# Mutating a minibinder against a HicA family toxin

The target was a bacterial HicA family toxin from a type II toxin-antitoxin system: MPKAVEMWLWLEFLKAQGLVYIRTHASHDIYDRPDNSLLRNITVRPNKDDEVPMTHMKTSLQTLGLQMKDFTEWQKQRGKGNKKKKVVQPEKKATDSE

The starting binder was a 67-residue minibinder: SLYRELLGAWAQGDPELFRDIAKEADADTLAQVLAYIREQGPTDAMSEEQYQYIVALARRALRRKLQ

The predicted pose of the binder on its target:
């Protein structure tokens, strides 16, 4: 079991899974896929520095058809991806930007 | 939709959020939610007591909409 996960990191994971913000209700942010395909919405509590309850992570992962290992692997790859982003290919961007 | 929002609140064991959303839902939505969560039973995220409390919230909200 990894150390406690803060809400901001959990939210980054949810966005990486393609979820978008729908609305806030009773101080909870509600998320879904853009096509409204989730069986049930996923809610995120308002304080981004709070720890995410493990039960919330597990139920949300179940909704996404994922397991906790998918989150932990994403977290590892997120760190590796950040380092690999140092190798940027800007020259092709200039062609498309014009 | 309020249906999927209510299911989300139930699944995460959040009765205060469930109650607040239920105030906005119509009777048809509440009836569908109640039927679904009764069929599913408690999730791993909730105790039997939390489950029964949310079921009771859904029943009370439905009764109020039908008055």
């Amino acid at each position: 079991m990894p150390k406690a996960v803060e809400m901001w990191l959990w939210l980054e994971f949810l966005k990486a899974q393609g979820l978008v913000y729908i609305r806030t209700h009773a101080s909870h942010d509600i998320y879904d896929r853009p096509d409204n395909s989730l069986l049930r919405n996923i809610t995120v509590r308002p304080n981004k520095d709070d720890e995410v309850p493990m039960t919330h992570m597990k139920t949300s992962l179940q909704t996404l058809g994922l397991q906790m290992k998918d989150f932990t692997e994403w977290q590892k790859q997120r760190g590796k991806g950040n380092k690999k982003k140092k190798v940027v290919q800007p020259e092709k961007k200039a062609t498309d930007s014009e | 939709s309020l249906y999927r929002e209510l299911l989300g609140a139930w699944a995460q064991g959040d009765p205060e959020l469930f109650r607040d959303i239920a105030k906005e839902a119509d009777a048809d939505t509440l009836a569908q939610v109640l039927a679904y969560i009764r069929e599913q039973g408690p999730t791993d995220a909730m105790s039997e007591e939390q489950y029964q409390y949310i079921v009771a919230l859904a029943r009370r909200a439905l009764r109020r909409k039908l008055q």

The site spanned the target's strand residues R23, H25, H28, I30, D32 and T43, the loop from N36 to N41, and a helix bearing H56 and T59. On the binder's first helix, R4 formed a salt bridge with target D32, E5 paired with R23, L7 and A11 lay against R40, and Q12 hydrogen-bonded to T43 and H56. The second helix set L17, D20, I21 and E24 against the target's stretch from R23 to H28.

All structures here were computed, and the binding outcomes were predicted from those models rather than measured.

## Step 1: L2->M

After L2->M, the predicted affinity for the target was about the same. Leucine only grazed target R23, and the more flexible methionine did likewise. Binder R4 picked up a hydrogen bond to target N41, without evident benefit. The starting sequence remained the best design so far.

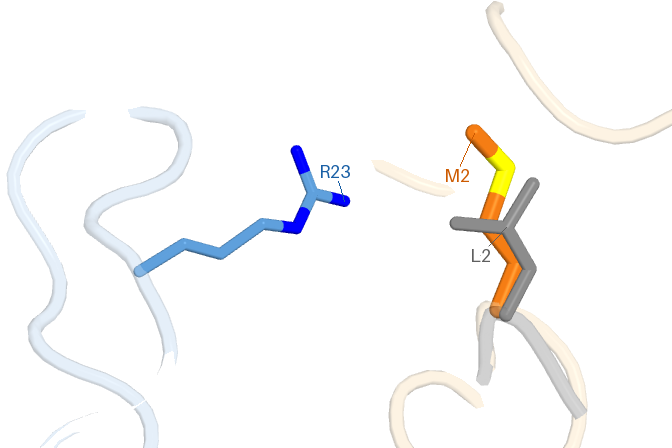
L2->M beside target R23, with the old side chain in gray, the new one in orange and target residues in blue. In every panel, a dashed line is a polar contact in that particular model; the text goes by what most predictions agree on, which may be fewer bonds.

## Step 2: L2->M and E5->R

Carrying L2->M and E5->R, the binder formed a weaker predicted interaction than the best design so far, and the pair was dropped. Since L2->M alone had been neutral, E5->R was the likely cause. The glutamate had formed a salt bridge with target R23 and packed against I30, so arginine would have brought like charges together. That remained an inference, as the variant could not be placed reliably on the target.

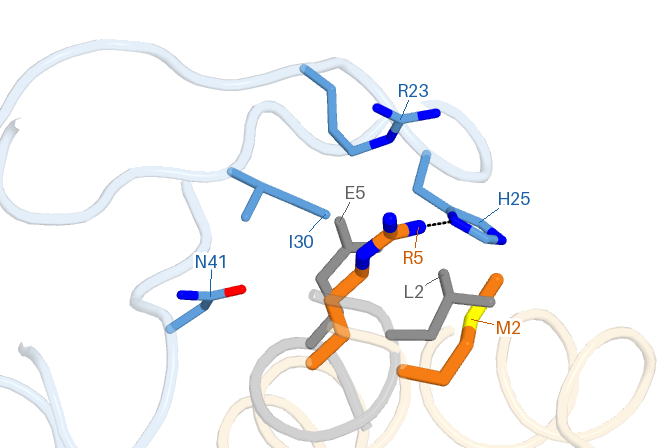
E5->R and L2->M with target R23, H25, I30 and N41.

## Step 3: R4->I and A45->G

The variant with R4->I and A45->G was predicted to be a weaker binder and was discarded. Its position on the target was uncertain. R4 had paired with target D32 and hydrogen-bonded to the N36 side chain and the backbone of N36 and L38, none of which an isoleucine side chain can do. Glycine also removed the methyl group that had touched target T59, so this step could not apportion the loss.

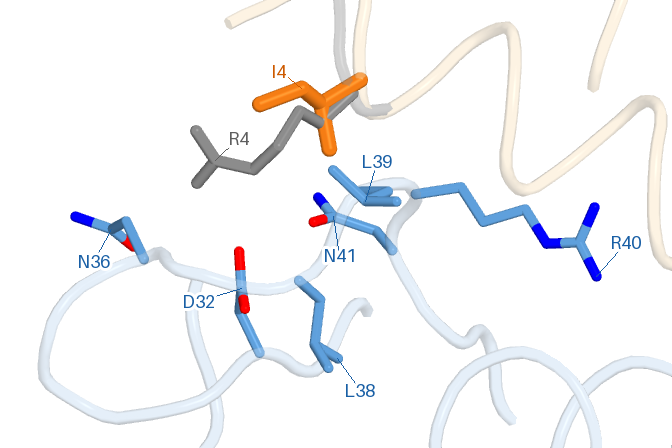
R4->I with target D32 and the loop residues N36, L38, L39, R40 and N41.

## Step 4: Q12->H and I21->V

After Q12->H and I21->V, the computed affinity was essentially unchanged, and neither was kept. Histidine gave up the glutamine's hydrogen bonds to target T43 and H56 and simply rested against H56 and T59. Valine touched target H25 as isoleucine had, while binder D14 gained packing against H28. Both mutations may have been neutral, or their effects may have cancelled.

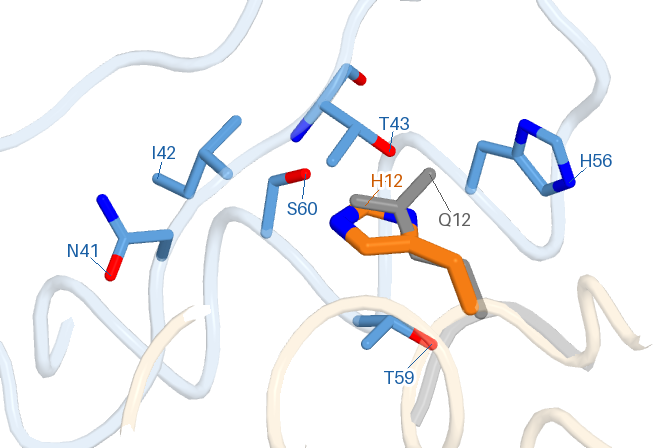
Q12->H among target residues including T43, H56 and T59.

## Step 5: D20->N

With D20->N, the modelled interaction roughly matched that of the best design so far, so aspartate stayed. Both side chains lay against target A26, and the variant added a hydrogen bond from its backbone to H25. The negative charge had no salt-bridge partner on the target, which may be why it was dispensable.

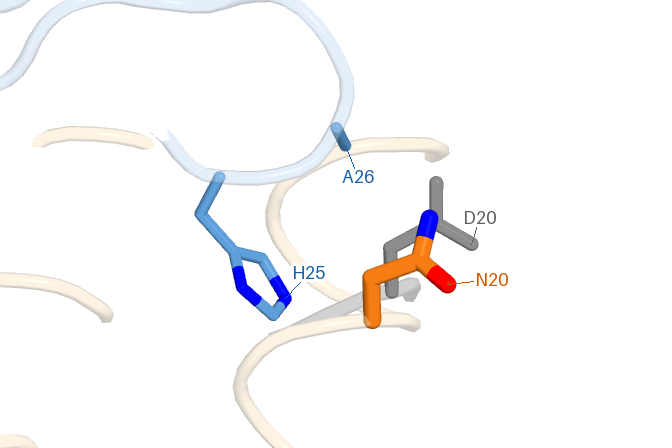
D20->N next to target H25 and A26.

## Step 6: R4->K

The R4->K variant was predicted to be a stronger binder and became the best design so far. Lysine preserved the salt bridge with target D32, the hydrogen bonds to N36 and L38, and the main-chain bond with N41. Its packing shifted from N36 and L39 to L39, R40 and N41. The compact ammonium group may have suited the cluster of oxygen atoms better than a broad guanidinium, letting the chain settle along the loop.

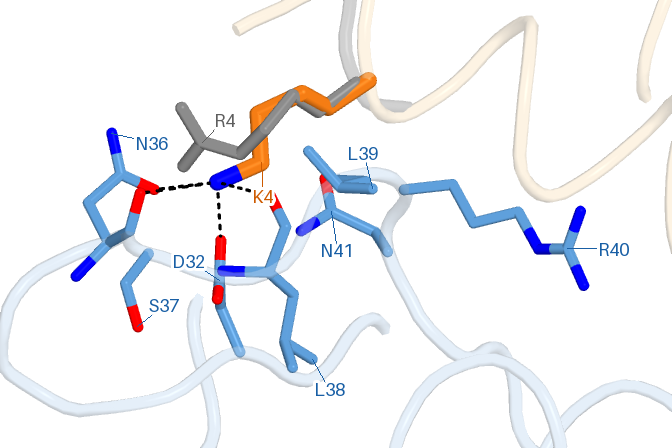
R4->K with target D32 and the loop from N36 to N41.

## Step 7: K4->Y

After K4->Y, the predicted affinity was far lower, and lysine was retained. Tyrosine kept only the packing against target L39 and the main-chain bond with N41, losing the salt bridge to D32 and the hydrogen bonds to N36 and L38. New backbone hydrogen bonds from binder D20 and I21 to target H25 did not compensate. A neutral ring was apparently no substitute for a cation here.

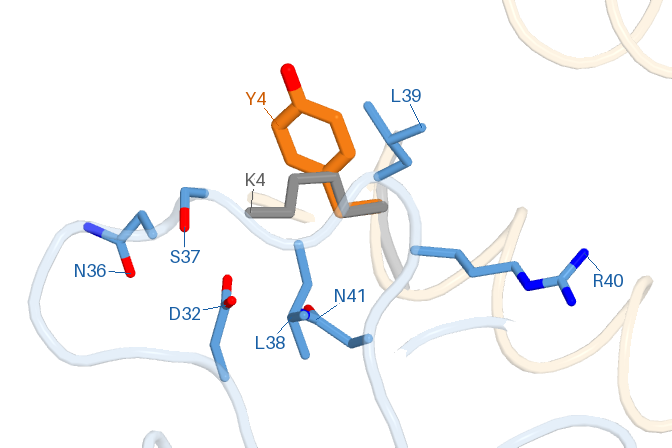
K4->Y with target D32 and residues N36 to N41.

## Step 8: Q12->E

Carrying Q12->E, the binder was predicted to hold the target about as well as the best design so far, and the mutation was not adopted. Glutamate, close to glutamine in shape, still hydrogen-bonded to target T43 and packed against H56. It lost the side-chain hydrogen bond to H56 but added packing on T43. The position seemed to tolerate a negative charge without profiting from it.

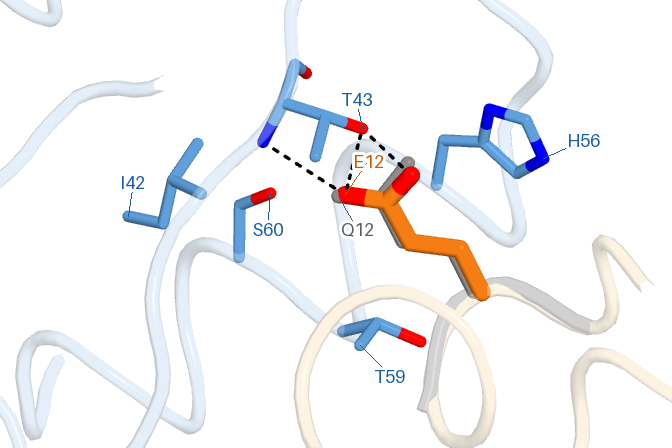
Q12->E near target T43, H56 and T59.

## Step 9: K4->I

The K4->I variant was a far weaker binder in the prediction and was rejected. The model gave it no dependable placement, but a short, branched hydrocarbon could not have replaced lysine's bonds to target D32, N36 and L38. Isoleucine was tested alone here, which suggested that it had also contributed to the loss in step 3.

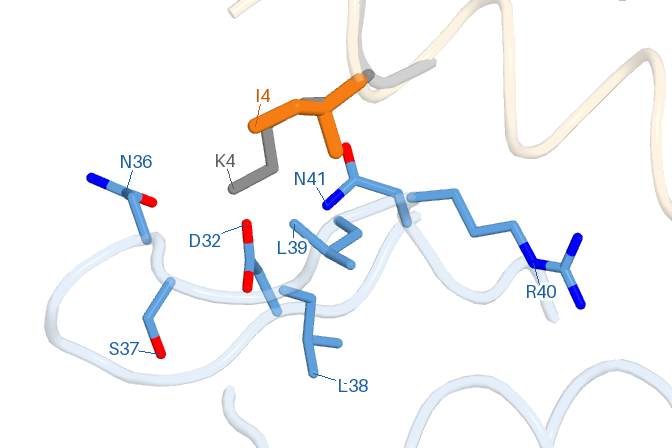
K4->I facing target D32 and the N36 to N41 loop.

## Step 10: S1->Y

After S1->Y, the computed affinity was lower, so serine stayed. Either residue merely brushed target N41. Elsewhere, binder K4 lost its hydrogen bond to target N36, and binder E24 its salt bridge with R23. The bulky terminal ring may have shifted the binder, although its own contacts did not explain the decline.

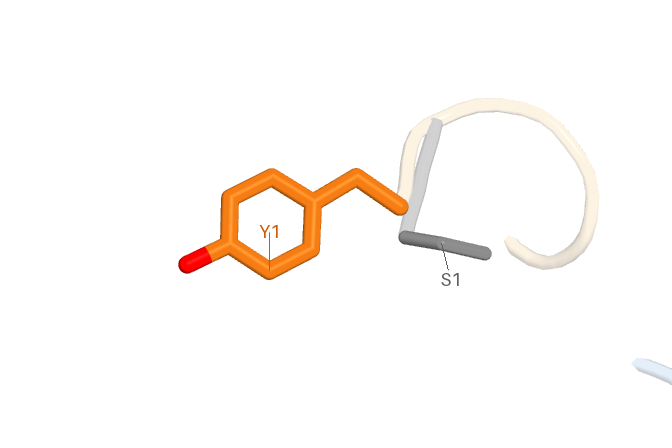
S1->Y on the binder, with no target residue near enough to be drawn.

## Step 11: Q12->S

With Q12->S, the predicted interaction was on a par with that of the best design so far, and glutamine remained. Serine still hydrogen-bonded to target H56 and packed against it, but no longer reached T43. As with histidine in step 4, the bonds to T43 appeared to be expendable.

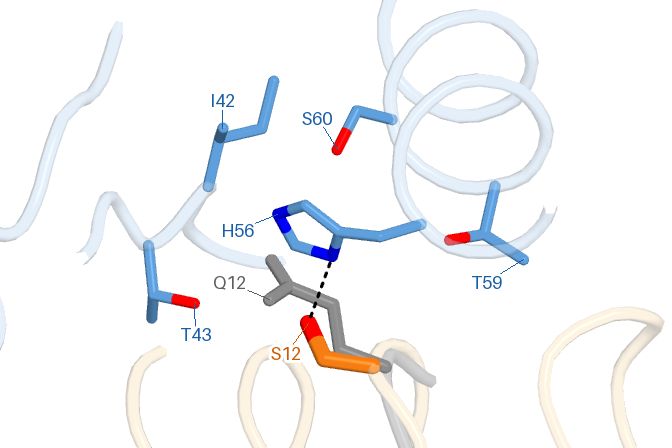
Q12->S with target T43, H56, T59 and their neighbours.

## Step 12: Q12->N

The Q12->N variant was predicted to bind more strongly and became the best design so far. One methylene shorter than glutamine, asparagine hydrogen-bonded to both target T43 and T59 while still packing against H56. It gave up the bonds to H56 and the T43 backbone, and binder D14 lost its bond to target H28. None of the other residues tried here had linked the two threonines, so that bridge from strand to helix plausibly accounted for the gain.

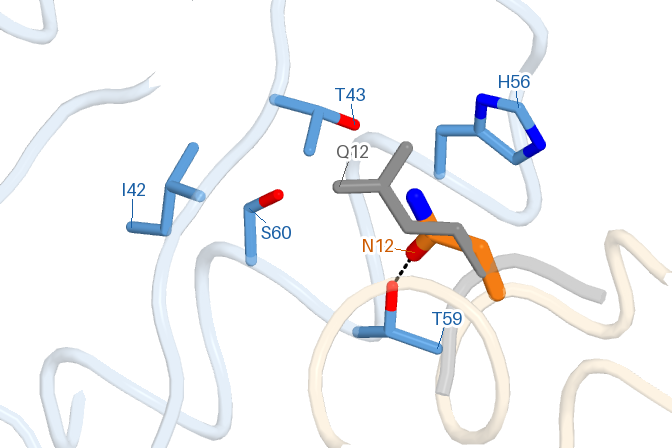
Q12->N with target residues including T43, H56 and T59.

## Step 13: I21->V

After I21->V, the predicted affinity was higher, and the mutation joined K4 and N12 in the best design so far. Valine packed against target H25 just as isoleucine had, so the local contact offered no explanation. Binder D14 regained its hydrogen bond to target H28, and binder E5 exchanged a bond to H25 for one from its backbone to N41. The smaller side chain may have allowed the helices to reseat. It had brought no net gain alongside H12 and R4 in step 4, so its value may have depended on context.

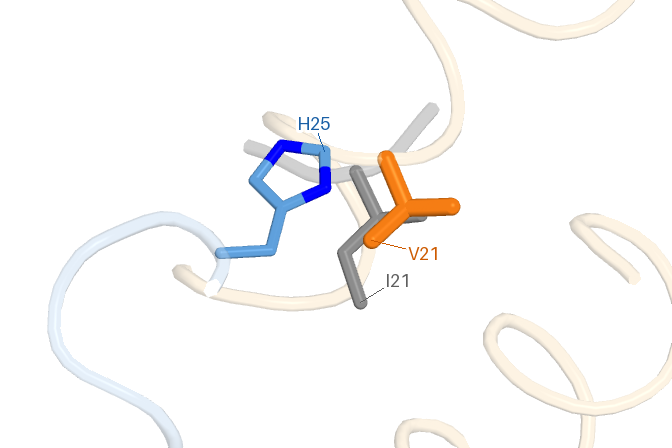
I21->V against target H25.

## Step 14: A11->K and E24->P

Carrying A11->K and E24->P, the binder formed a far weaker predicted interaction, and both were abandoned. No trustworthy arrangement of the complex emerged. A11 had sat against target R40, where lysine would add bulk and a like charge. E24 had paired with target R23 and hydrogen-bonded to H25, and proline would remove those bonds and could distort the second helix. Either mutation, or both, could have been responsible.

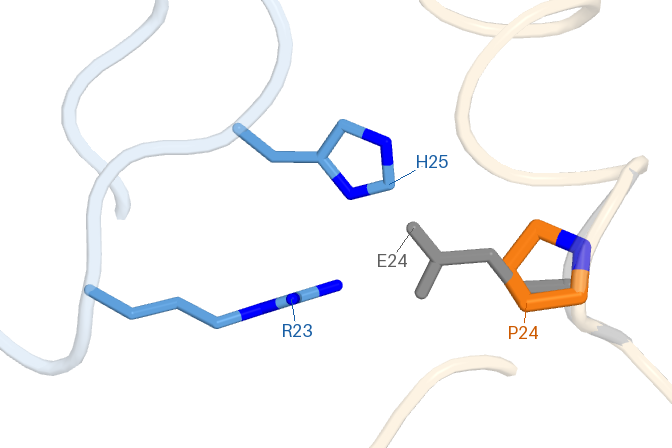
E24->P near target R23 and H25, with the variant superimposed on the earlier design's pose.

## Step 15: E24->R

The E24->R variant was predicted to be about as effective a binder as the best design so far, and glutamate was kept. Arginine lost the salt bridge with target R23 and the hydrogen bond to H25 but still packed against H25, to which binder E5 now hydrogen-bonded. Since even charge reversal was tolerated, the lost salt bridge alone was unlikely to explain step 14.

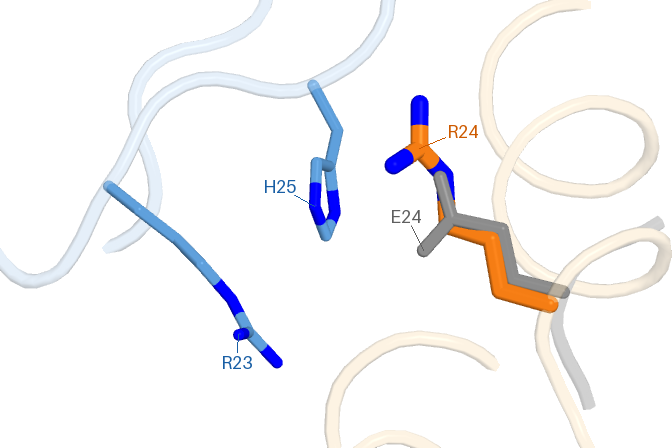
E24->R beside target R23 and H25.

## Step 16: L17->M and D44->L

After L17->M and D44->L, the computed affinity was higher, and both were carried forward. Methionine lay against target H28 and T43, as leucine had. In the binder's loop, D44 had scarcely reached target T55 and Q62, whereas L44 packed against T55, K58 and T59, whose methyl and methylene groups can accommodate a nonpolar partner.

Binder E5 gained a hydrogen bond to target H25, while the D20 contact with A26, the A45 contact with T55 and the E24 salt bridge with R23 were lost. The new leucine patch was a plausible source of the gain, but neither mutation was tested alone.

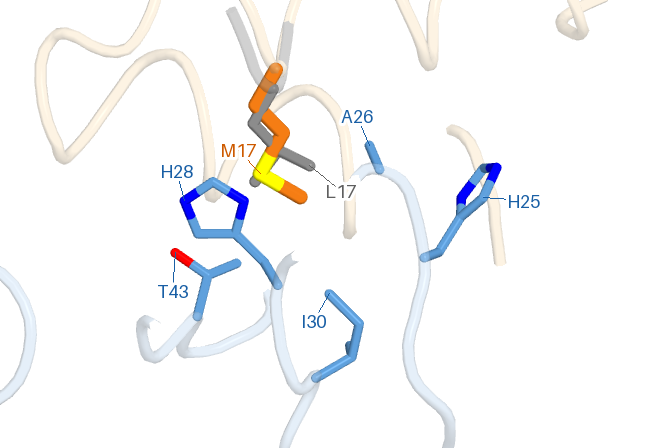
L17->M among target H25, A26, H28, I30 and T43.

## The final design and what the target wants

The best design overall carried R4->K, Q12->N, L17->M, I21->V and D44->L. It had a confidently modelled interface and was predicted to bind far better than the starting design.

Its sequence was: SLYKELLGAWANGDPEMFRDVAKEADADTLAQVLAYIREQGPTLAMSEEQYQYIVALARRALRRKLQ

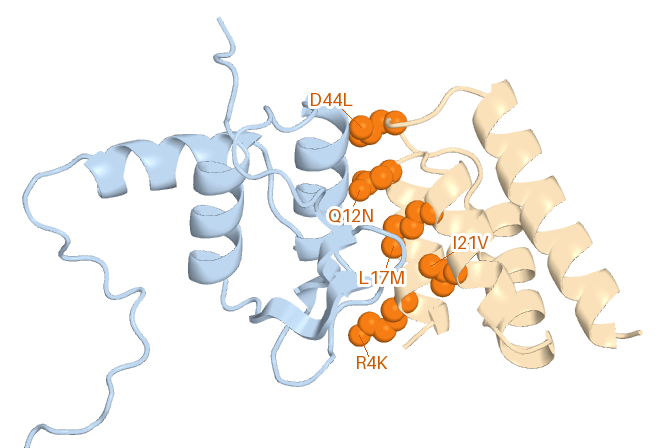
The final complex, with the target in pale blue, the binder in pale orange and the side chains that differ from the start as orange spheres.

Most clearly, the predictions favored a flexible cation at binder position 4, lysine over arginine, to engage target D32 and the adjacent loop. They also favored an acid at position 5 opposite R23, and asparagine at the otherwise tolerant position 12 to bridge T43 and T59.

Nonpolar side chains supplied much of the remaining modelled interface: L7 and A11 against target R40, M17 against H28 and T43, V21 against H25, and L44 against the helix from T55 to T59. The support for M17 and L44 applied only to the pair, and charge at positions 20 and 24 seemed to matter little.

The predictions argued against isoleucine or tyrosine at position 4, tyrosine at position 1, probably arginine at position 5, and the combination of lysine at 11 with proline at 24.